Engineer: The target is a DUF3168 domain-containing protein, with this sequence: MARKGLTQIELEMYAALEELMGNTIKGTFYPSEVRPLEATTEDAVLTVSNATADQIQEGRARLNIYVPDINNGGESLVPDKGRLAELEAITDTVVEKLNEADTAYTFDLFQATATIAVPGKSEHFVNIGIHFKLATFSN

The starting minibinder is: SLLDDFMEFLSQYFMEKSVQEIYDKLMDDGVDLDDLDDIIELMKKNFPGAFTEDMYEEFEEFLEER

Modelled complex:
């Protein structure tokens, strides 16, 4: 049975989304754990987790798109809701691009796309929760 | 423990530094770490927008699987 490690799955999903992310976000699209801690740009990060080793390999991935908070004339920074809403709206396109890239996978969503505040940093991220299945028969 | 499970769950969403900030606040405020309602109330008050209703539902599923 041909199974894939989580790093390989992550890199294959990253490759599948690279063009879409490059045409969408203002900053950089990273694989997991590579975004600089002090980054202040609109960046995306893909992380893969929760793979099972049954007859079908399946798990979850999260595409987090970080948007810096903005000054709207007040004394503190606030979420950039206009940009966050634009990025939330790309969810179906993300899933479409993933399903177009490799017939060995099936992708769908495991949760509604939502905006989440980052504790300790003046930014929010759009969280797109992706479920994947990989048929191991193909090898 | 509930706290250990909660920190592990948060690590799926947040970088380690952000998880540490939540942990430090929970310890500093003296929240009952065995009471999920108290933990969630602290999250809503001190980290608004960081723990959504969908995340709460997902955390309950996370606990059932363990």
């Amino acid at each position: 049975m041909a199974r894939k490690g989580l790093t390989q799955i992550e890199l294959e999903m990253y490759a599948a989304l690279e063009e879409l992310m490059g045409n969408t976000i203002k900053g950089t699209f990273y694989p997991s754990e590579v975004r600089p801690l002090e980054a202040t740009t609109e960046d995306a990060v893909l992380t893969v987790s929760n793979a099972t080793a049954d007859q079908i390999q399946e798990g979850r991935a999260r595409l987090n798109i970080y948007v810096p908070d903005i000054n709207n004339g007040g004394e503190s920074l606030v979420p950039d809701k206009g940009r966050l809403a634009e990025l939330e709206a790309i969810t179906d396109t993300v899933v479409e691009k993933l399903n177009e890239a490799d017939t060995a996978y099936t992708f769908d969503l495991f949760q509604a796309t939502a905006t989440i505040a980052v504790p300790g940093k003046s930014e929010h991220f759009v969280n797109i929760g992706i479920h994947f299945k990989l048929a191991t028969f193909s090898n | 423990s509930l706290l250990d499970d909660f920190m592990e769950f948060l690590s799926q969403y947040f970088m380690e530094k952000s998880v540490q900030e939540i942990y430090d606040k929970l310890m500093d405020d003296g929240v009952d770490l065995d009471d999920l309602d108290d933990i969630i109330e602290l999250m809503k008050k001190n980290f608004p927008g960081a723990f959504t209703e969908d995340m709460y539902e997902e955390f309950e599923e996370f606990l059932e699987e363990r």

Analyst: Every structure and outcome here comes from a prediction model, with no binding measurements behind it.

Engineer: What happens when the binder takes phenylalanine 14 to methionine together with proline 48 to glutamate?

Analyst: Predicted affinity is far lower than for the starting design. The binder's Phe14, in a loop, lies against target Ile116, Pro119 and Phe125, while its Pro48 only grazes target Ala117. The mutant cannot be placed reliably, so its contacts are unknown. Losing an aromatic ring or loosening a proline-containing loop could each be responsible.

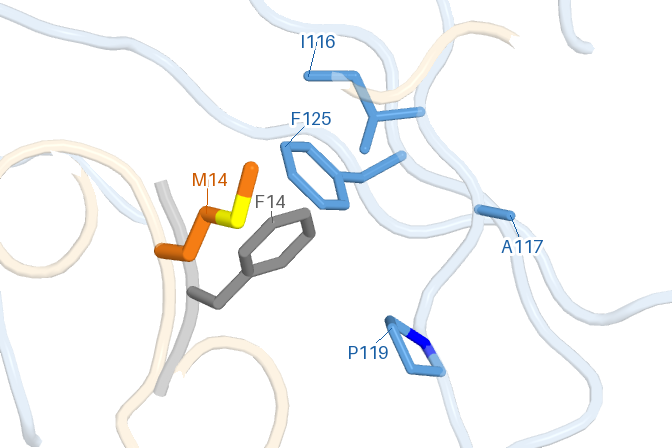
Phenylalanine 14 to methionine near target Ile116, Pro119 and Phe125, with the old side chain gray, the new one orange and target residues blue. These views use one predicted model apiece and draw its polar contacts as dashes; the discussion ignores those that don't recur across predictions.

Engineer: What about glutamate 21 to aspartate with glutamate 58 to lysine?

Analyst: The pair gives a large predicted loss. In the binder, Glu21 of helix 2 merely brushes target Gly120, but Glu58 of helix 4 forms a salt bridge with target Arg62. No dependable complex emerges for the mutant. The charge reversal is the likelier cause, though this pair cannot separate the two.

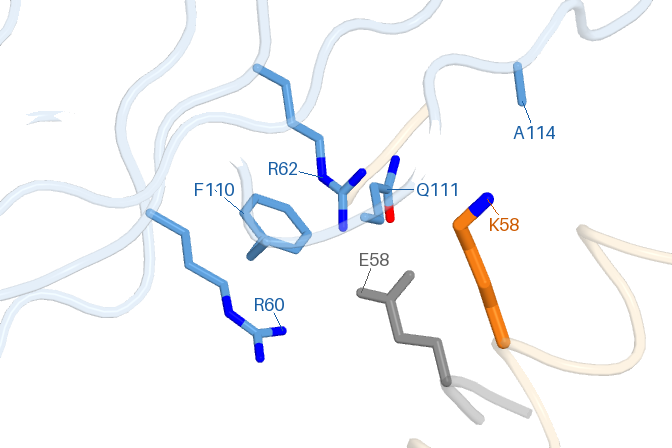
Glutamate 58 to lysine, with target Arg60, Arg62, Phe110 and Gln111.

Engineer: And phenylalanine 14 to tyrosine?

Analyst: That is predicted to impair binding severely. Tyrosine keeps the ring that meets target Ile116, Pro119 and Phe125, yet the binder's position becomes uncertain. The added hydroxyl may lack room or a hydrogen-bonding partner on this nonpolar patch.

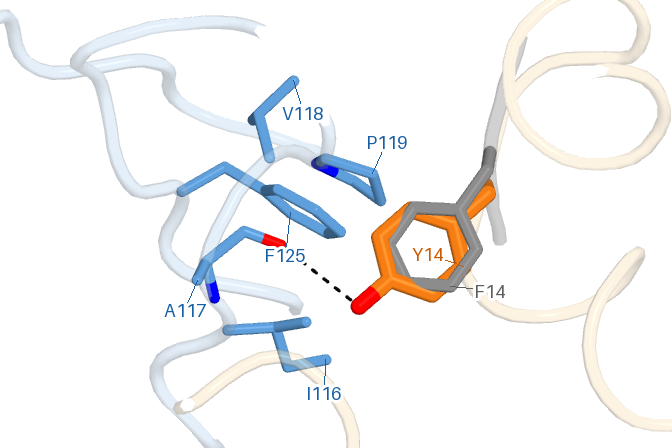
Phenylalanine 14 to tyrosine, with target Ile116, Pro119 and Phe125.

Engineer: What does glutamate 58 to lysine do alone?

Analyst: Predicted affinity decreases sharply, again without a trustworthy pose, so this substitution is damaging even with binder Glu21 intact. A positive side chain replaces the negative partner of target Arg62, presumably turning attraction into repulsion.

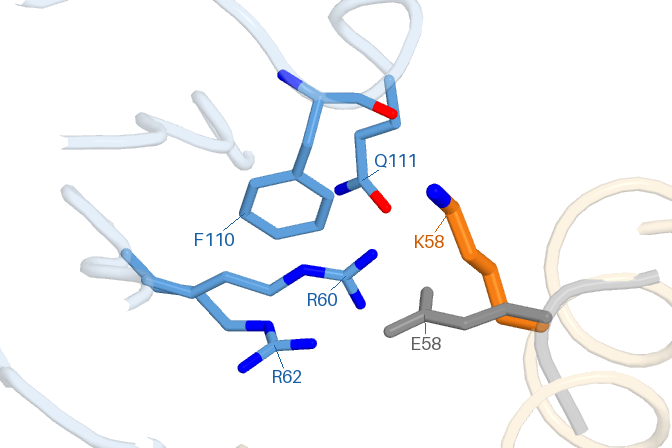
Glutamate 58 to lysine, overlaid on the earlier pose beside target Arg60 and Arg62.

Engineer: Suppose we combine threonine 52 to isoleucine with glutamate 58 to leucine?

Analyst: The modelled interface deteriorates badly. The binder's loop residue Thr52 has only glancing contact with target Thr115 and Ile116, and the mutant has no settled placement. Leucine cannot make the salt bridge to target Arg62, so removing the acid may be enough, although Ile52 could contribute.

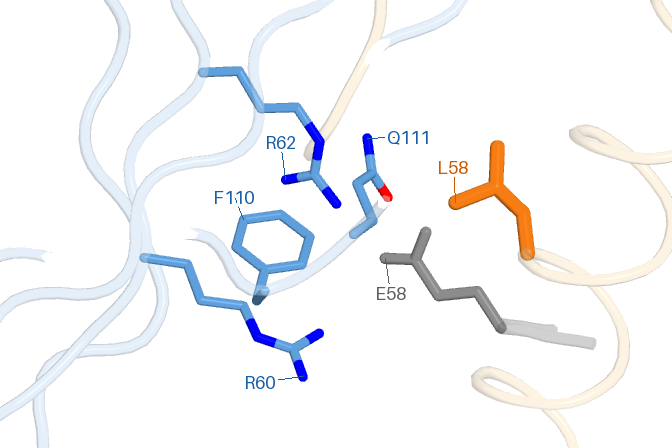
Glutamate 58 to leucine, overlaid on the earlier pose beside target Arg60 and Arg62.

Engineer: How does phenylalanine 14 to valine fare?

Analyst: It brings a steep predicted loss, and the model cannot position the binder with confidence. Valine is nonpolar but short and branched, probably unable to span target Ile116, Pro119 and Phe125 as the ring does. Hydrophobicity alone appears insufficient.

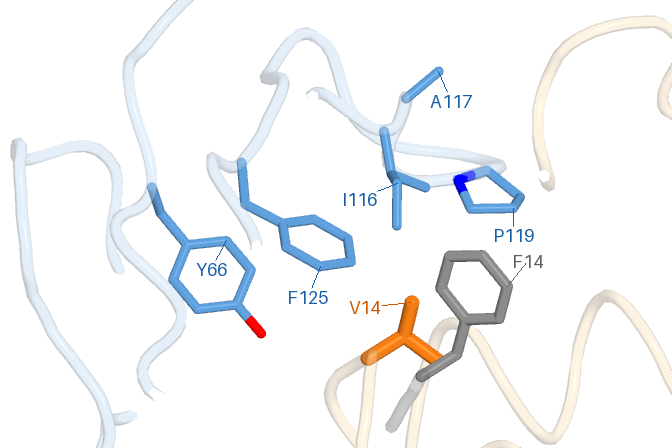
Phenylalanine 14 to valine, with target Ile116, Pro119 and Phe125.

Engineer: And phenylalanine 14 to tyrosine alongside phenylalanine 47 to leucine?

Analyst: Predicted affinity is much lower. Both binder rings originally rest against target Pro119, and the mutant's arrangement is unresolved. Since Tyr14 alone has a similar effect, we learn little about Leu47, except that it offers no rescue.

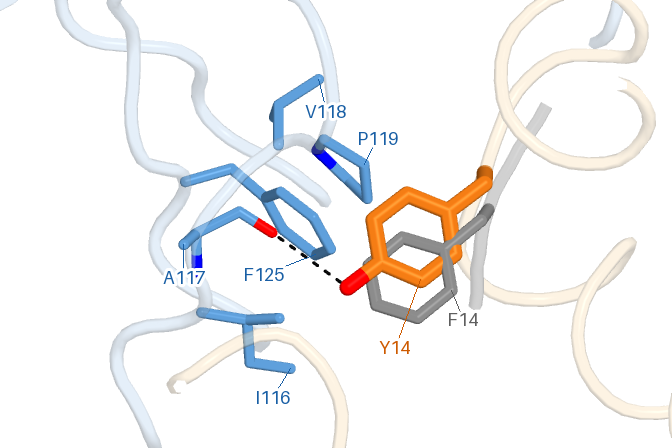
Phenylalanine 14 to tyrosine, with target Ile116, Val118, Pro119 and Phe125.

Engineer: What comes of methionine 55 to tryptophan?

Analyst: A large predicted loss. The binder's Met55, in helix 4, nestles against target Ile116. With tryptophan there is no reliable complex to inspect, but a rigid double ring may not fit where a slender, flexible chain does.

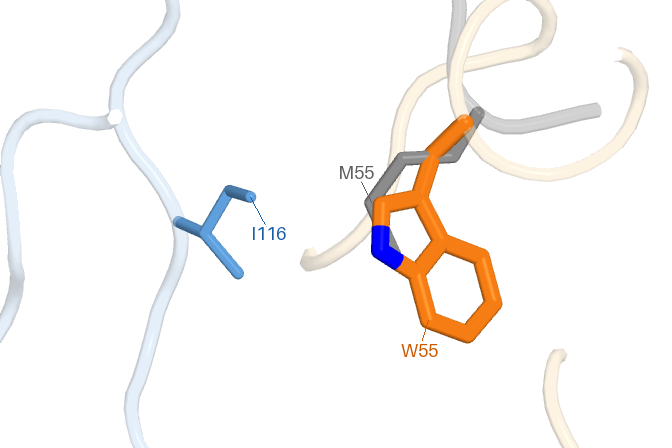
Methionine 55 to tryptophan, with target Ile116.

Engineer: Take phenylalanine 47 to methionine with glycine 49 to arginine.

Analyst: Together they are predicted to impair binding greatly. In this binder loop, Phe47 contacts target Pro119, and Gly49 makes a backbone-to-backbone hydrogen bond with target Ala117. The mutant finds no convincing pose. Arginine could crowd that close approach or disfavor a bend that glycine permits, but the missing ring might matter too.

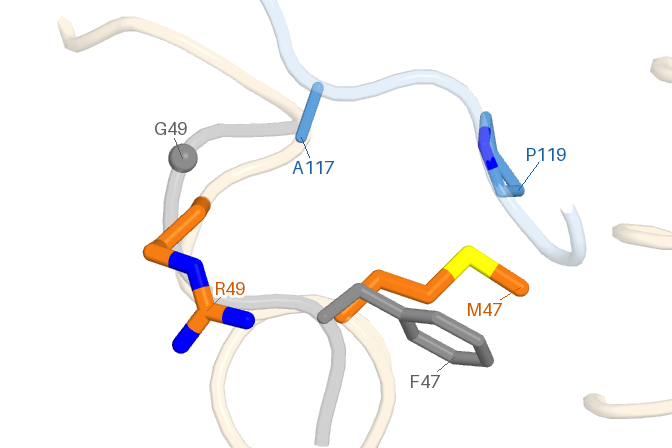
Glycine 49 to arginine and phenylalanine 47 to methionine, with target Ala117 and Pro119.

Engineer: How about glutamine 12 to lysine plus methionine 55 to isoleucine?

Analyst: Predicted affinity decreases drastically. The binder's Gln12, in helix 1, hydrogen-bonds to target Arg62, and its Met55 meets target Ile116. The new contacts cannot be determined. Lysine would bring positive charge near the arginine, and branched isoleucine might fit poorly, but neither is isolated here.

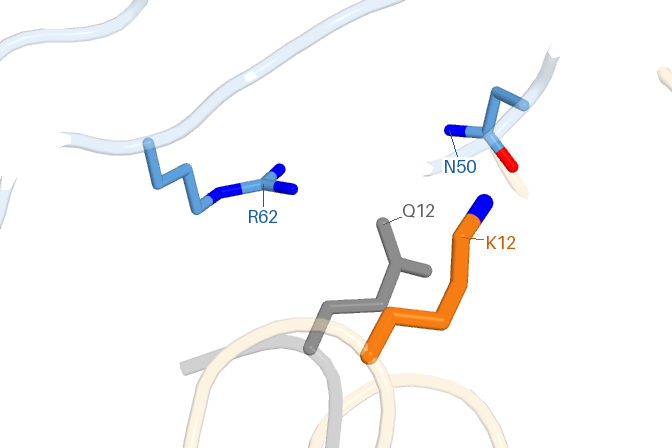
Glutamine 12 to lysine, overlaid on the earlier pose beside target Asn50 and Arg62.

Engineer: What about serine 18 to threonine with alanine 50 to serine?

Analyst: The modelled interface improves over the starting design, and this mutant becomes the current lead. In binder helix 2, Thr18 keeps serine's contact with target Pro119 but loses the hydrogen bond to that residue's backbone. In the binder loop, Ser50 also stays against Pro119 and trades alanine's nonpolar contact with target Ala117 for a hydrogen bond to its backbone. Binder Gln12 now leans on target Arg62 as well. A small hydroxyl side chain may suit the exposed backbone of the target strand, though the credit belongs to the pair.

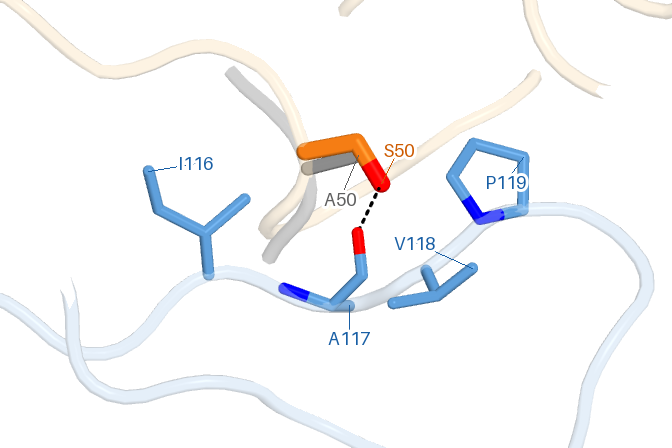
Alanine 50 to serine, with target Ile116, Ala117, Val118 and Pro119.

Engineer: With Thr18 and Ser50 carried forward, what does glutamine 12 to valine do?

Analyst: Predicted affinity is about the same, so the current lead stays. There, binder Gln12 hydrogen-bonds to target Ser49 and Arg62 and also lies against the arginine. Valine retains only that last contact. The hydrogen bonds seem to offer little net benefit, perhaps because water can satisfy the same groups.

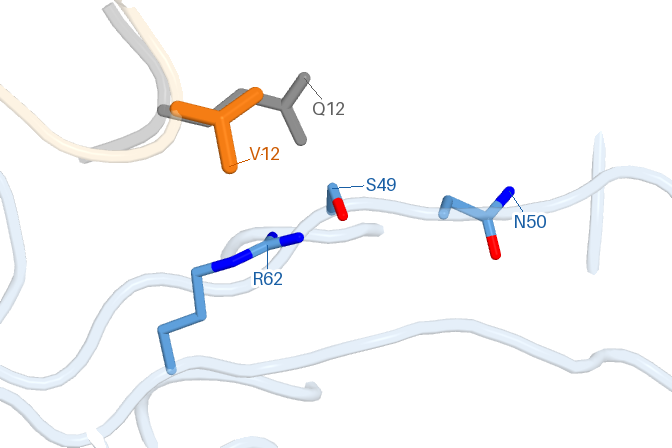
Glutamine 12 to valine, with target Ser49, Asn50 and Arg62.

Engineer: And glutamine 12 to methionine?

Analyst: This is a predicted gain, and Met12 joins the current lead. Like valine, it gives up the hydrogen bonds to target Ser49 and Arg62 while staying against Arg62. The contacts alone do not distinguish the two, but methionine's longer, flexible chain may cover the arginine's hydrocarbon stem better.

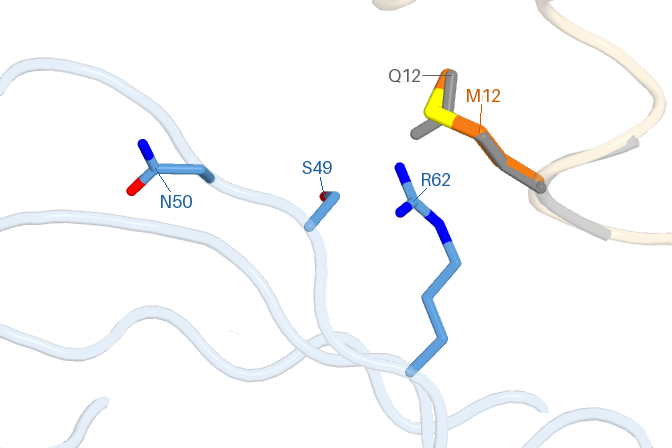
Glutamine 12 to methionine, with target Ser49, Asn50 and Arg62.

Engineer: What follows from isoleucine 22 to valine?

Analyst: The modelled interface is essentially unchanged. Either side chain reaches target Pro119 from binder helix 2, suggesting that isoleucine's extra carbon matters little. The current lead keeps Ile22.

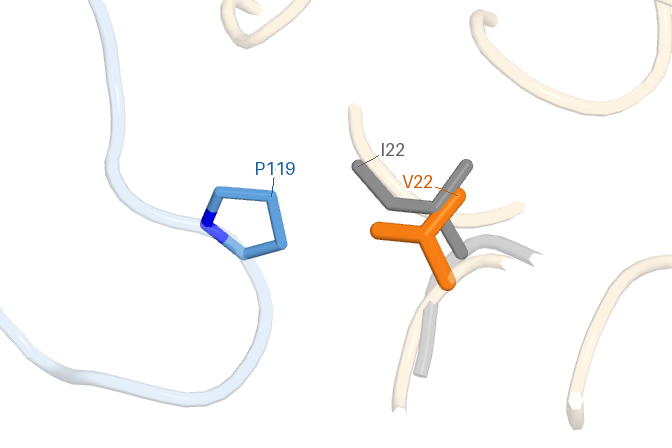
Isoleucine 22 to valine, with target Pro119.

Engineer: How does glutamate 58 to tyrosine compare?

Analyst: Predicted affinity is lower, so Glu58 stays. In the current lead it forms salt bridges with target Arg60 and Arg62. Tyrosine instead sits against target Gln111 and hydrogen-bonds to the backbone of target Ala112.

The effects spread. Binder Ser11 gains a backbone hydrogen bond with target Arg62, and binder Met12 reaches target Arg60 and Phe110. Meanwhile, binder Tyr13 loses contact with Arg62, binder Ile22 leaves target Pro119, and binder Glu61 loses its salt bridge to Arg60. The new contacts apparently cannot repay those losses. Together with the lysine and leucine mutants, this points to a need for negative charge here.

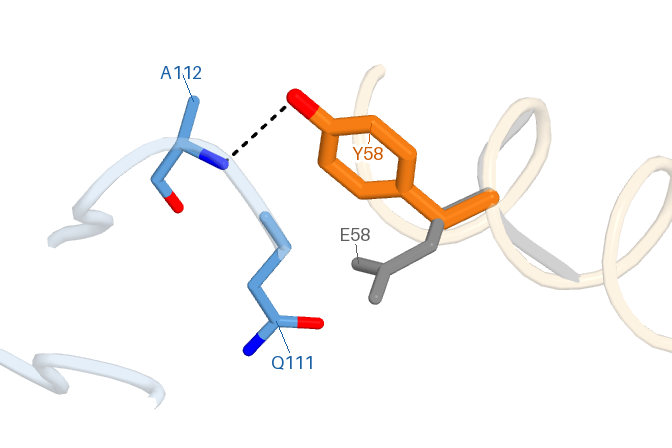
Glutamate 58 to tyrosine, with the old binder overlaid on the new pose beside target Gln111 and Ala112.

Engineer: What if phenylalanine 14 to leucine is paired with glutamate 21 to arginine?

Analyst: The modelled interface deteriorates severely, leaving no credible pose, and neither substitution is kept. Binder Glu21 only skims target Pro119 and Gly120, whereas binder Phe14 covers target Ile116, Pro119 and Phe125. The other replacements at 14 make the lost ring the stronger suspect, though Arg21 is not cleared.

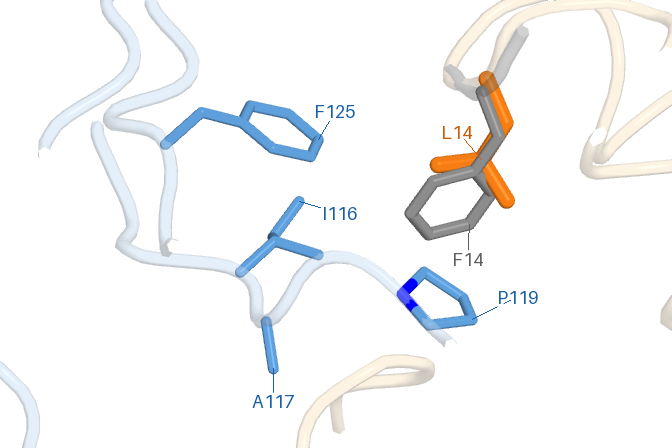
Phenylalanine 14 to leucine, with target Ile116, Pro119 and Phe125.

Engineer: And aspartate 54 to tyrosine?

Analyst: It is predicted to impair binding heavily, and the current lead stands. Binder Asp54, in helix 4, hardly reaches target Gln111 and Ala112, and the mutant's placement is uncertain. Such faint contacts do not explain the result. Added bulk or lost negative charge are possibilities.

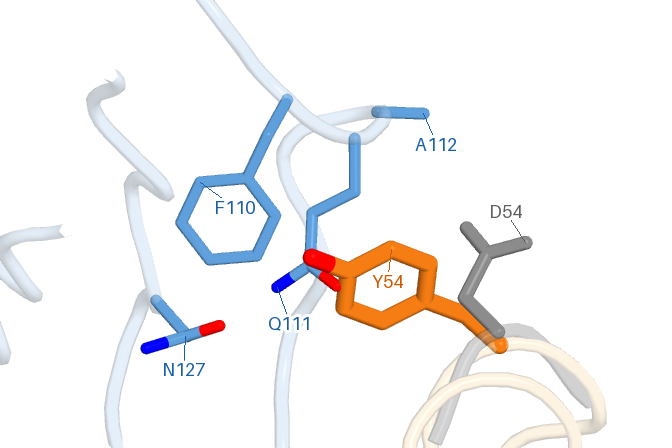
Aspartate 54 to tyrosine, overlaid on the earlier pose beside target Phe110, Gln111, Ala112 and Asn127.

Engineer: What about glutamate 21 to isoleucine?

Analyst: Predicted affinity increases, and Ile21 enters the current lead. Both side chains make only marginal contact with target Pro119 and Gly120, so the contacts leave the gain unexplained. Removing a charge beside this nonpolar loop may help.

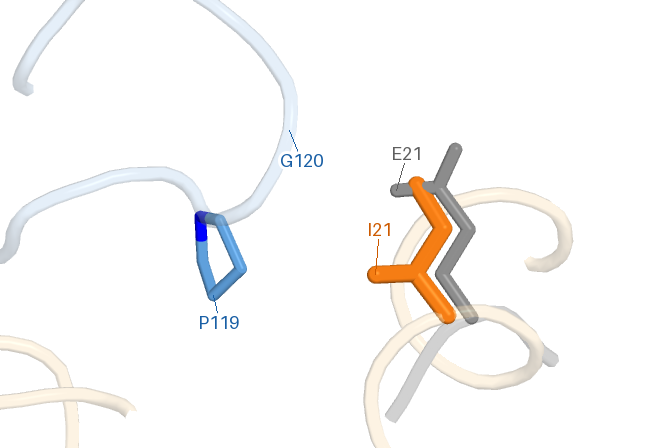
Glutamate 21 to isoleucine, with target Pro119 and Gly120.

Engineer: Which design comes out best overall?

Analyst: The one combining glutamine 12 to methionine, serine 18 to threonine, glutamate 21 to isoleucine and alanine 50 to serine. Its predicted affinity is far higher than at the start, and its interface is modelled with confidence.

Its sequence is: SLLDDFMEFLSMYFMEKTVQIIYDKLMDDGVDLDDLDDIIELMKKNFPGSFTEDMYEEFEEFLEER

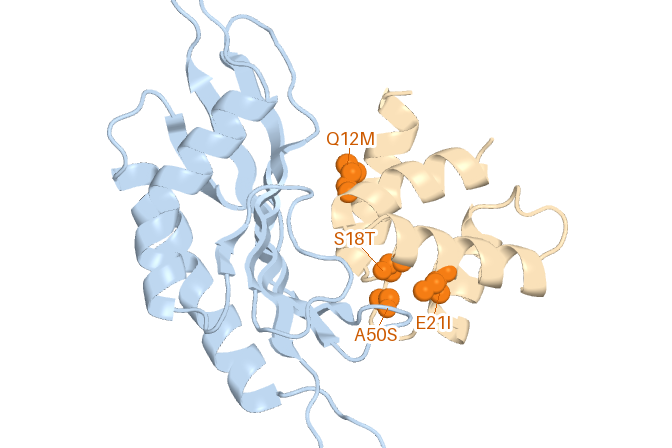
The whole final complex, with the target pale blue, the binder pale orange and side chains that differ from the start as orange spheres.

Engineer: So what does this target want from a binder?

Analyst: The predictions favor a closely fitted nonpolar cover for target Ile116, Pro119 and Phe125. Binder Phe14 is central, with every replacement tried faring poorly. Binder Thr18, Ile22, Phe47 and Ser50 surround Pro119, and valine also serves at 22. Small residues suit the approach to target Ala117, whose backbone hydrogen-bonds with binder Gly49 and Ser50. Nearby, the binder does better with isoleucine than glutamate at 21, and its Met15 and Lys17 touch target Leu37.

At the target's arginines, the predictions favor acids supported by packing. Binder Glu58 bridges Arg60 and Arg62, Glu61 pairs with Arg60, and a long nonpolar chain, Met12, lies against Arg62. Binder Tyr13 links the two regions, contacting target Arg62, Ile116 and Asn127 and hydrogen-bonding to Arg62 and Gln111.

In the binder, they argue against shrinking or hydroxylating Phe14, removing or reversing the charge at 58, and putting bulky aromatics at 54 or 55. Lysine at 12 and arginine at 49 also warrant caution, though each appears only alongside another substitution.